Side-chain changes in a minibinder against a Panagrolaimus BACK domain-containing protein

The binder covered a mostly helical surface of its target, a BACK domain-containing protein from Panagrolaimus. Aromatic rings and leucines formed a hydrophobic patch there, bordered by charged side chains and two stretches of loop.

Target sequence: MTYSSKEIISNANIENAIARFKFAHFYRFEPLKKWFFEYIIQNFVEISNSAAFKSLDADLYKPILEELLKQKKII

Starting binder, 79 residues: SEEEEEELLLIFLILVRAYKSLKKRARRYKKSGASKEEIRFVEKSLRDFIRLGKKIAKKLAKINPEAARKVIRILKRIQ

At the start, the binder's first helix laid I11 and I14 across target F44, F53, Y61, L65, L68 and L69, and its second helix added F49 and L52. Binder E7, R25 and D48 formed salt bridges with the charged border.

All structures and outcomes here were computed by a predictive model, not measured in an experiment. Each candidate carried one or two substitutions in the binder and was compared with the working design, the best one up to that point.

1. A18L with K55H made the binder far less likely to bind, by the model, and neither was kept. In the first helix, A18 had rested against target Y61, while K55 in the second had touched target I75. The candidate could not be placed reliably on the target. Leucine may have been too bulky beside the tyrosine ring, although the pairing left its share of the loss uncertain.

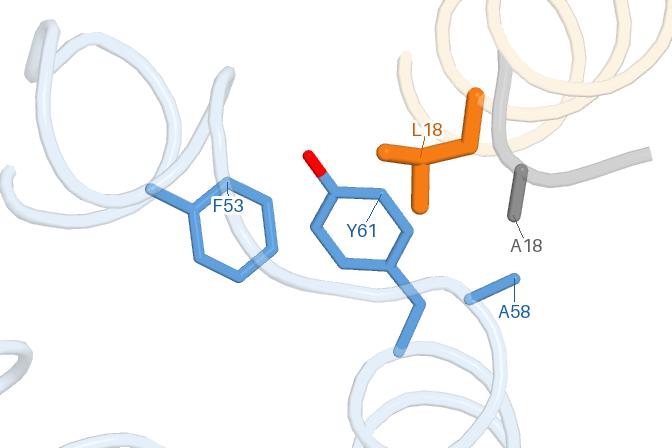
A18L near target F53, A58 and Y61, with the old side chain in gray, the new one in orange and target residues in blue. Throughout, dashed lines are the polar contacts of just the one model drawn; the discussion ignores those that don't recur across predictions.

2. With I11R and F49H, predicted binding became far less likely, so the starting sequence remained the working design. I11 had nestled against target L68, L69 and K72, and F49 against target K62 and L65. No dependable arrangement of the complex emerged afterward. Burying a charge among leucines is costly, and histidine is more polar than phenylalanine, so either substitution could have disrupted the hydrophobic center.

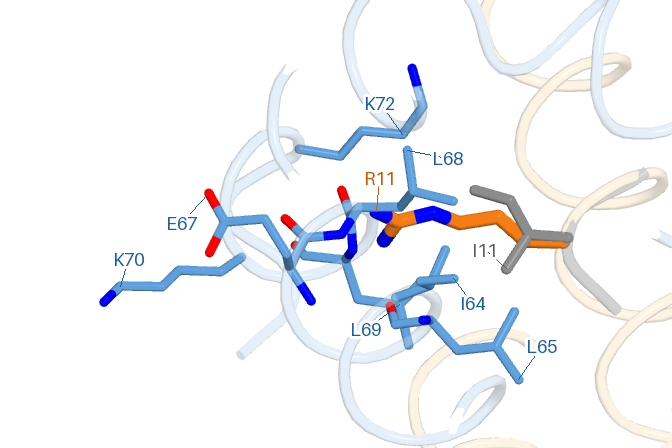
I11R, laid onto the earlier design's pose, near target L65, L68, L69 and K72.

3. A18V alone was less likely to bind, by the model, and was dropped. Alanine's methyl group had met target Y61, whereas with valine the binder's position became uncertain. Valine is both larger and less suited to a helix. Together with the leucine candidate, this suggested that position 18 had little room to spare.

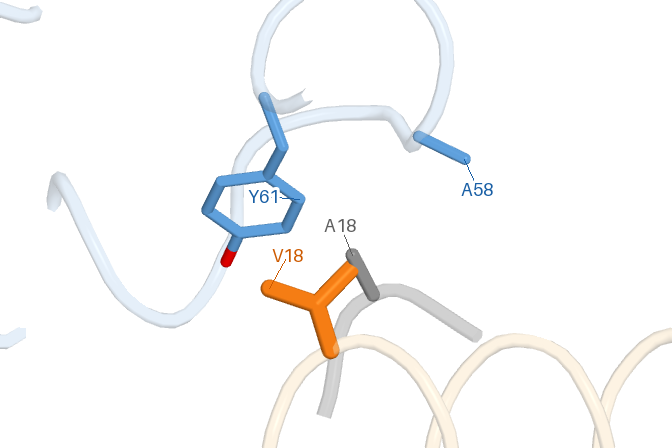
A18V beside target A58 and Y61.

4. Pairing L10A with K59Y left the modelled likelihood of binding about the same, and the pair was not adopted. Shortening L10 removed its contacts with target F44 and V45, while tyrosine at 59 lay against target I74 as lysine had. The leucine's contacts therefore looked dispensable, unless the tyrosine made up for their loss.

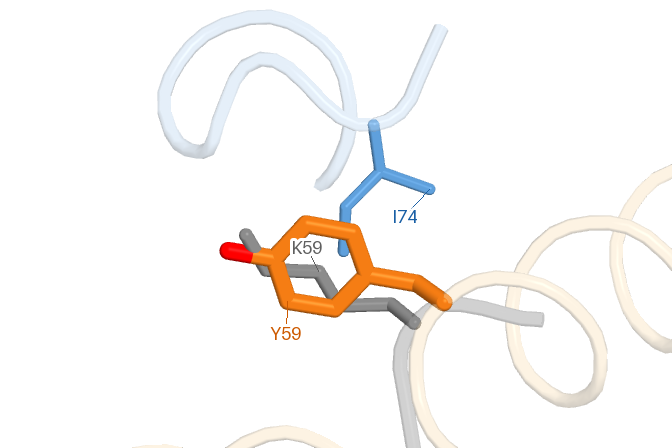
K59Y beside target I74.

5. The model rated L8F less likely to bind, and leucine stayed. Early in the first helix, the new ring kept the contact with target I74 and added target K72. Binder I56 also reached target I74, and binder K59 hydrogen-bonded to the backbone of target K73, but binder L15 lost target L65. Gains at the edge may have come at the expense of the central fit.

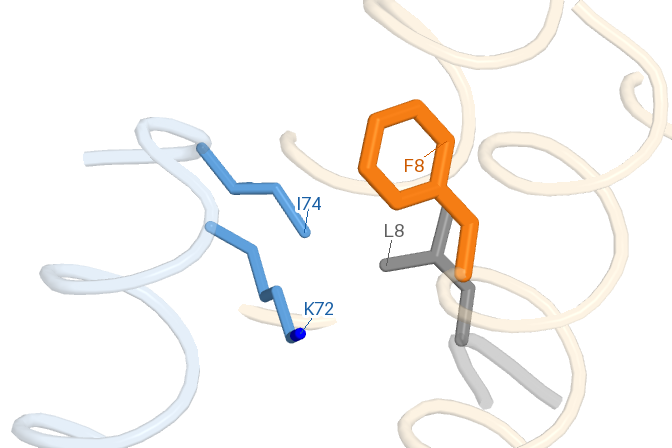
L8F with target K72 and I74.

6. D48E proved about as likely to bind as the working design, by the model, and was set aside. The longer acid in the second helix preserved the salt bridge to target K62 but no longer packed against it. Binder L8, I11 and L52 lost contacts with target I74, K72 and E66, respectively. Those particular contacts apparently mattered little here.

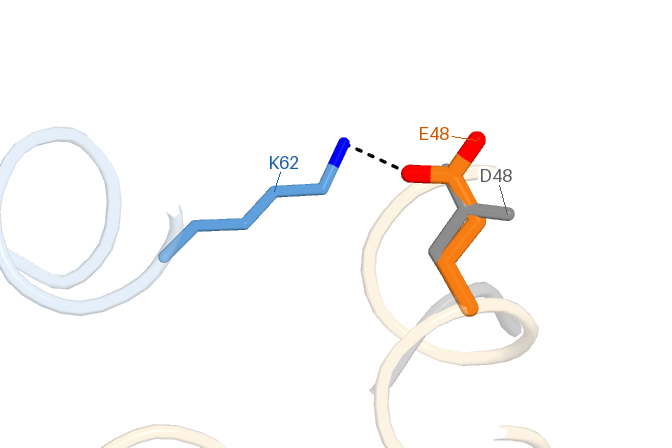
D48E opposite target K62.

7. Substituting I11M and I14W together made binding more likely, by the model, and this candidate became the working design. Methionine kept target L68 and L69, gave up K72 and reached F44 and L65. Tryptophan left those last two residues, kept target F53 and Y61, and added S48 and K54. Binder R25 lost its salt bridge to target D57. A flexible methionine may have followed the hydrophobic surface better than branched isoleucine, but neither substitution was tested alone.

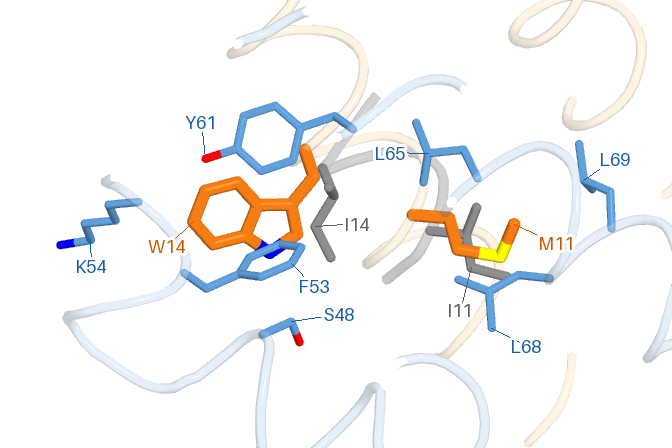
I11M and I14W among target S48, F53, K54, Y61, L65, L68 and L69.

8. S45K lowered the predicted likelihood of binding and was discarded. Serine in the second helix had only grazed target K62, whereas lysine lay against target D59 and formed a salt bridge with it. Binder R25 regained target D57, and binder K44 no longer sat near the like charge of target K62. These changes looked favorable, so the contacts did not explain the result.

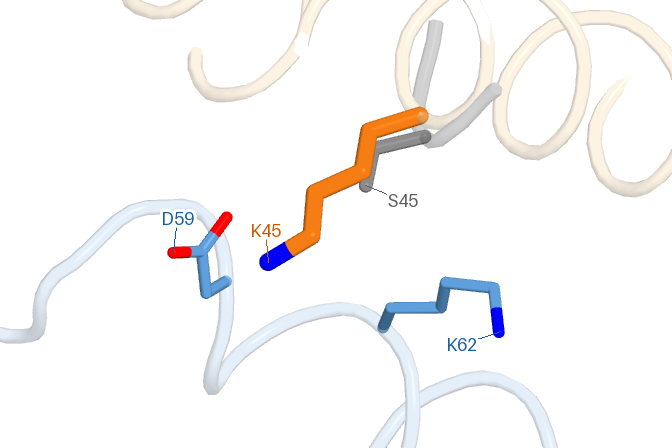
S45K near target D59 and K62.

9. W14T yielded a binder more likely to bind, by the model, and was carried forward. Threonine held on to target F53 and Y61, released S48 and K54, and recovered L65. Elsewhere, binder K59 met target L69 and binder K62 met target I75, while binder L10 lost target F44. The large ring was evidently unnecessary, and a compact side chain may have let the helix settle more comfortably toward target L65. A substitution adopted as half of a pair could thus still be improved.

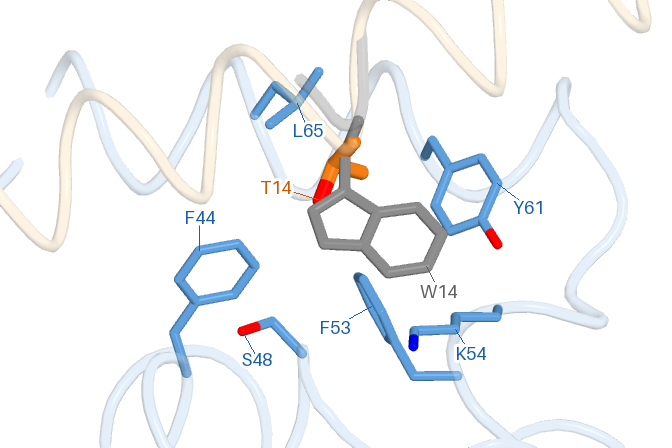
W14T with target F44, S48, F53, K54, Y61 and L65.

10. E6Y and L52M together raised the modelled likelihood of binding, and both entered the working design. Glutamate near the start of the first helix had scarcely reached target V45, but tyrosine packed against it. Methionine in the second helix kept target E66 and L69 and added L65. Binder M11, R17 and K55 gained target K72, Y61 and I75, respectively, while the two lysine contacts gained with W14T disappeared. Both substitutions plausibly covered more nonpolar surface, though their contributions could not be separated.

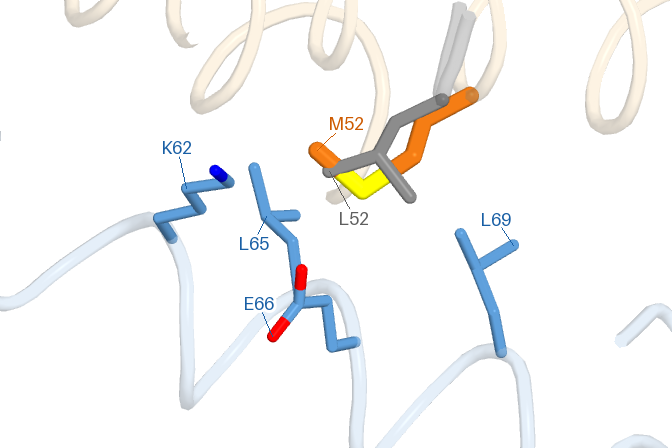
L52M beside target K62, L65, E66 and L69.

11. A candidate carrying L15R and R17K was far less likely to bind, by the model, and went no further. L15 had touched target L65, and R17 had stretched along target K54 and Y61. The altered binder found no trustworthy placement. Since R17K preserved the charge, the likelier cause was the arginine introduced next to hydrophobic target L65, although that remained an inference.

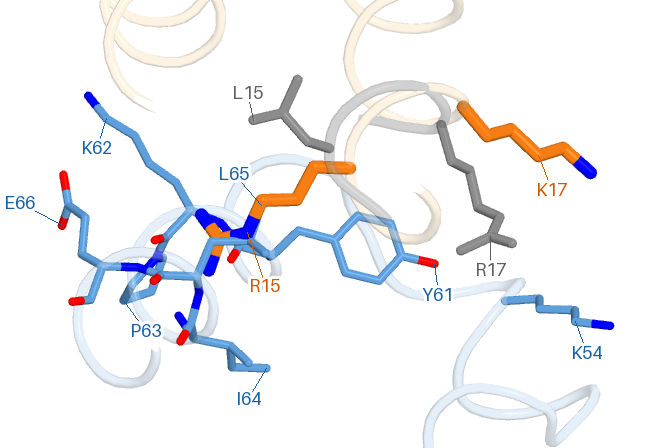
L15R and R17K, laid onto the earlier design's pose, near target K54, Y61, K62 and L65.

12. E7K with L15I made no clear difference to predicted binding, and the working design stood. Reversing the charge at 7 broke the salt bridge to target K72, but lysine kept target V45, reached F44 and I74, and hydrogen-bonded to the I74 backbone. Isoleucine at 15 only brushed target L65. Binder E4 and L8 gained target I74 and binder F49 gained target Y61, while binder M11 lost target K72 and binder K55 lost target I75. The gains and losses may have cancelled.

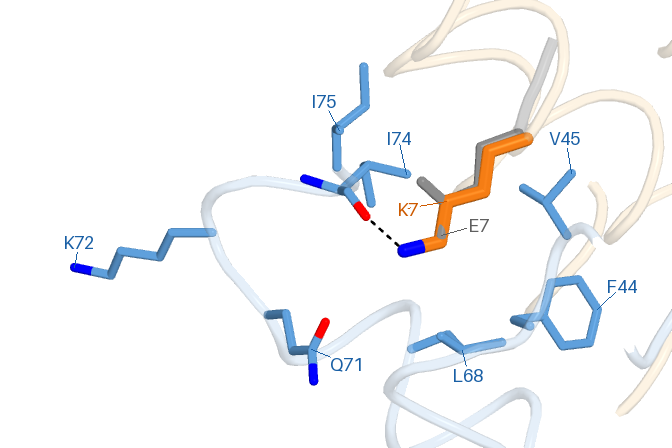
E7K near target F44, V45, K72 and I74.

13. D48E, tried on the updated working design, was neither more nor less likely to bind, by the model, so aspartate stayed. This time glutamate retained both the packing and the salt bridge with target K62. Binder M11 lost target L65 and binder L22 lost target A58, while binder K44 ceased to lie near target K62. In both backgrounds, either acid seemed to serve.

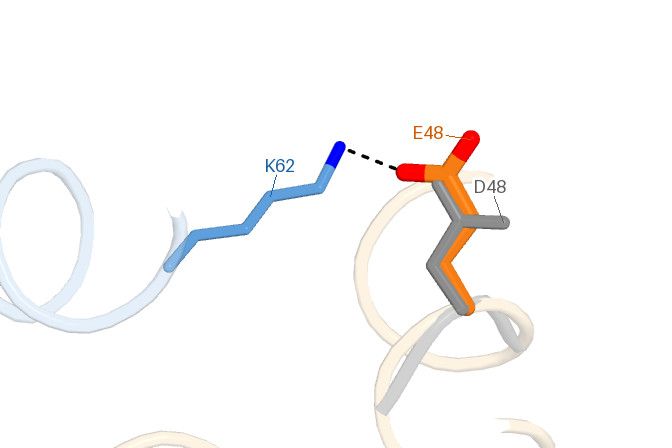
D48E next to target K62.

14. After E3A, the computed prospect of binding was essentially unchanged, and the substitution was not retained. Neither glutamate nor alanine at this early position in the first helix made a lasting contact with the target, which probably explained why removing the charge had so little effect.

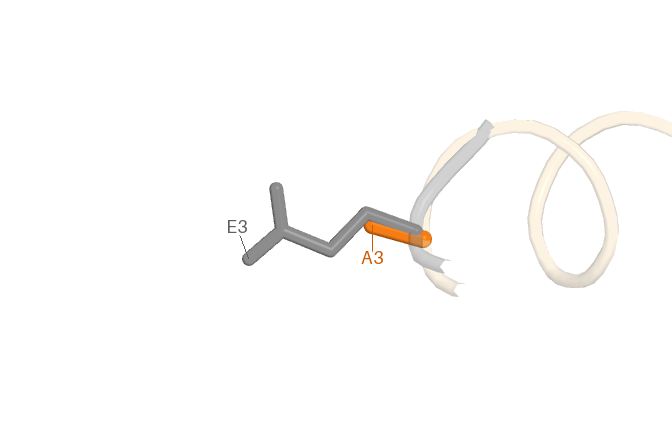
E3A, with no target residue close enough to be drawn.

15. Combining M11F with F49H left the binder far less likely to bind, by the model, and both were rejected. M11 had spanned target F44, L65, L68, L69 and K72, and F49 had covered target K62 and L65. The new complex was too uncertain for its contacts to be read. A rigid ring may not have fitted where methionine did, but F49H had now appeared in two large losses and could have contributed to both.

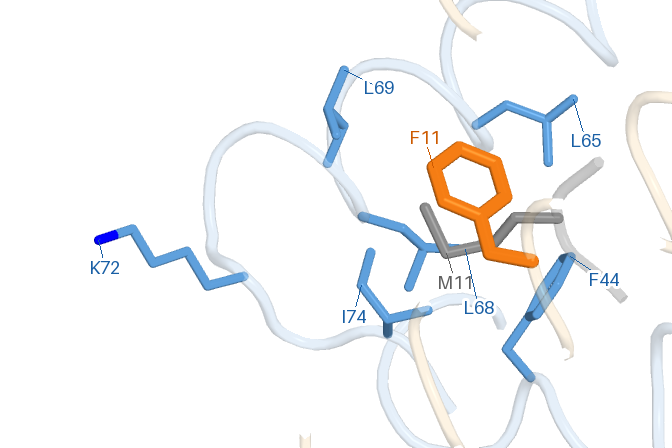
M11F among target F44, L65, L68, L69, K72 and I74.

16. The model judged M11P with K59R far less likely to bind, and the working design was unchanged. Of methionine's target partners, proline kept only F44. Arginine still touched target I74 and added a hydrogen bond to the backbone of target K72. Binder L10 regained target F44, but binder Y6 and E7 lost their packing against target V45. Proline is short and lacks the backbone hydrogen that a helix needs, so it probably both stripped away central contacts and distorted the first helix.

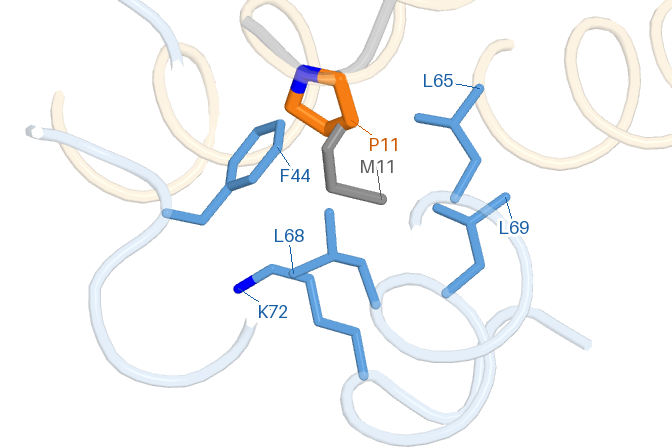
M11P with target F44, L65, L68, L69 and K72.

17. With S21Q and A26L, the binder became more likely to bind, by the model, and both were kept. Serine, late in the first helix, had hardly reached target A58. The longer glutamine lay against target D57 and A58 and hydrogen-bonded to the backbone of target L56 and A58. Position 26 had no persistent target contact before or after. The glutamine offered the more visible explanation, but an indirect effect of the leucine could not be excluded.

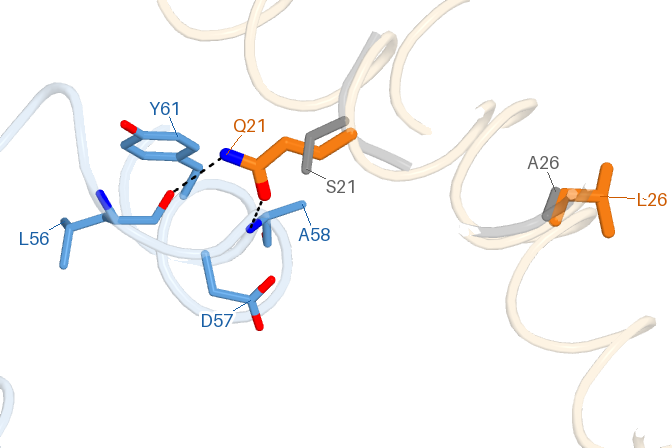
S21Q and A26L, shown with target L56, D57, A58 and Y61.

18. T14M plus D48Y came out about level in predicted likelihood of binding, and neither was taken up. Methionine kept threonine's partners and added target F44 and I64. Tyrosine still lay against target K62 but exchanged the salt bridge for packing and a hydrogen bond with target E66. Among other shifts, binder M52 traded target L65 for I75, and binder Y6 lost a hydrogen bond to target N49. The added packing may have merely offset what was given up.

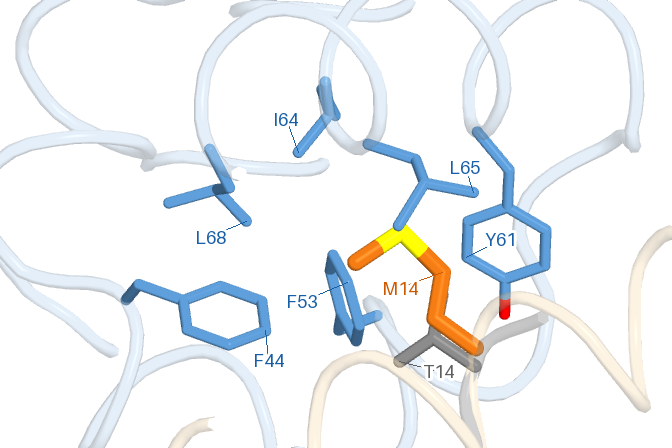
T14M among target F44, F53, Y61, I64, L65 and L68.

19. R17Y and R25Y made binding less likely, by the model, and both arginines stayed. Tyrosine at 17 preserved the contacts with target K54 and Y61 and added a hydrogen bond to the K54 backbone. Tyrosine at 25 lost the salt bridges to target D57 and D59 and formed nothing lasting in their place. Binder A18 also lost target A58, and binder Q21 lost target L56 and D57. The loosening around this acidic stretch pointed toward R25Y, although it was not tested alone.

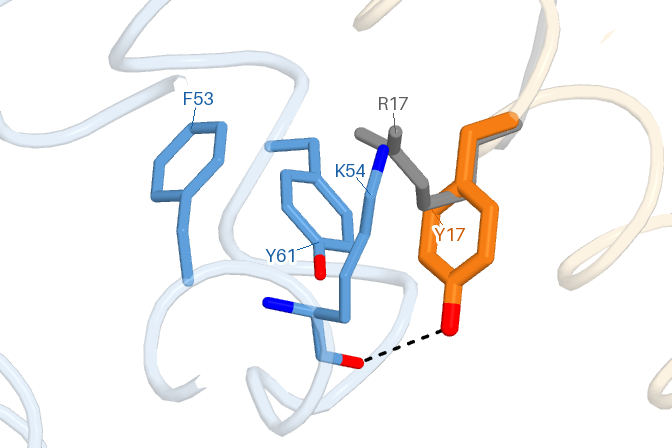
R17Y beside target F53, K54 and Y61.

The best design overall was candidate 17, which the model rated far more likely to bind than the start. It carried E6Y, I11M, I14T (by way of tryptophan), S21Q, A26L and L52M, and its interface was predicted with confidence.

Final binder: SEEEEYELLLMFLTLVRAYKQLKKRLRRYKKSGASKEEIRFVEKSLRDFIRMGKKIAKKLAKINPEAARKVIRILKRIQ

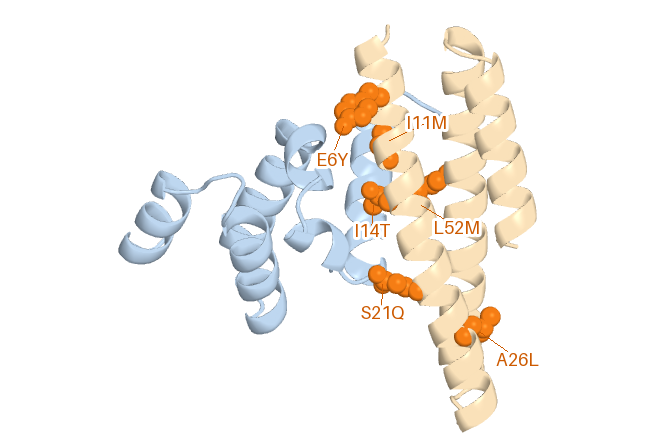
The whole final complex, with the target in pale blue, the binder in pale orange and the side chains that differ from the start as orange spheres.

The predictions favored a hydrophobic center over target L65, L68 and L69, built from flexible methionines at binder positions 11 and 52 alongside binder L15 and F49. Beside target Y61, they favored a small alanine at binder position 18 and threonine over tryptophan at 14, where methionine was also tolerated as part of a pair.

Around that center, the favored design placed binder Y6 against target V45 and N49, binder Q21 within hydrogen-bonding reach of the backbone of target L56 and A58, and positive binder R25 opposite target D57 and D59. Either acid at binder position 48 suited target K62, and binder positions 3, 7 and 10 appeared more forgiving.

The model disfavored valine at binder position 18, phenylalanine at 8 and lysine at 45, each tested alone. On the less certain evidence of paired substitutions, it also argued against arginine at 11 or 15, phenylalanine or proline at 11, leucine at 18, histidine at 49 and the loss of arginine at 25. Extra contacts alone did not reliably improve predicted binding, and the largest losses all involved changing the size, shape or polarity of side chains facing the hydrophobic patch.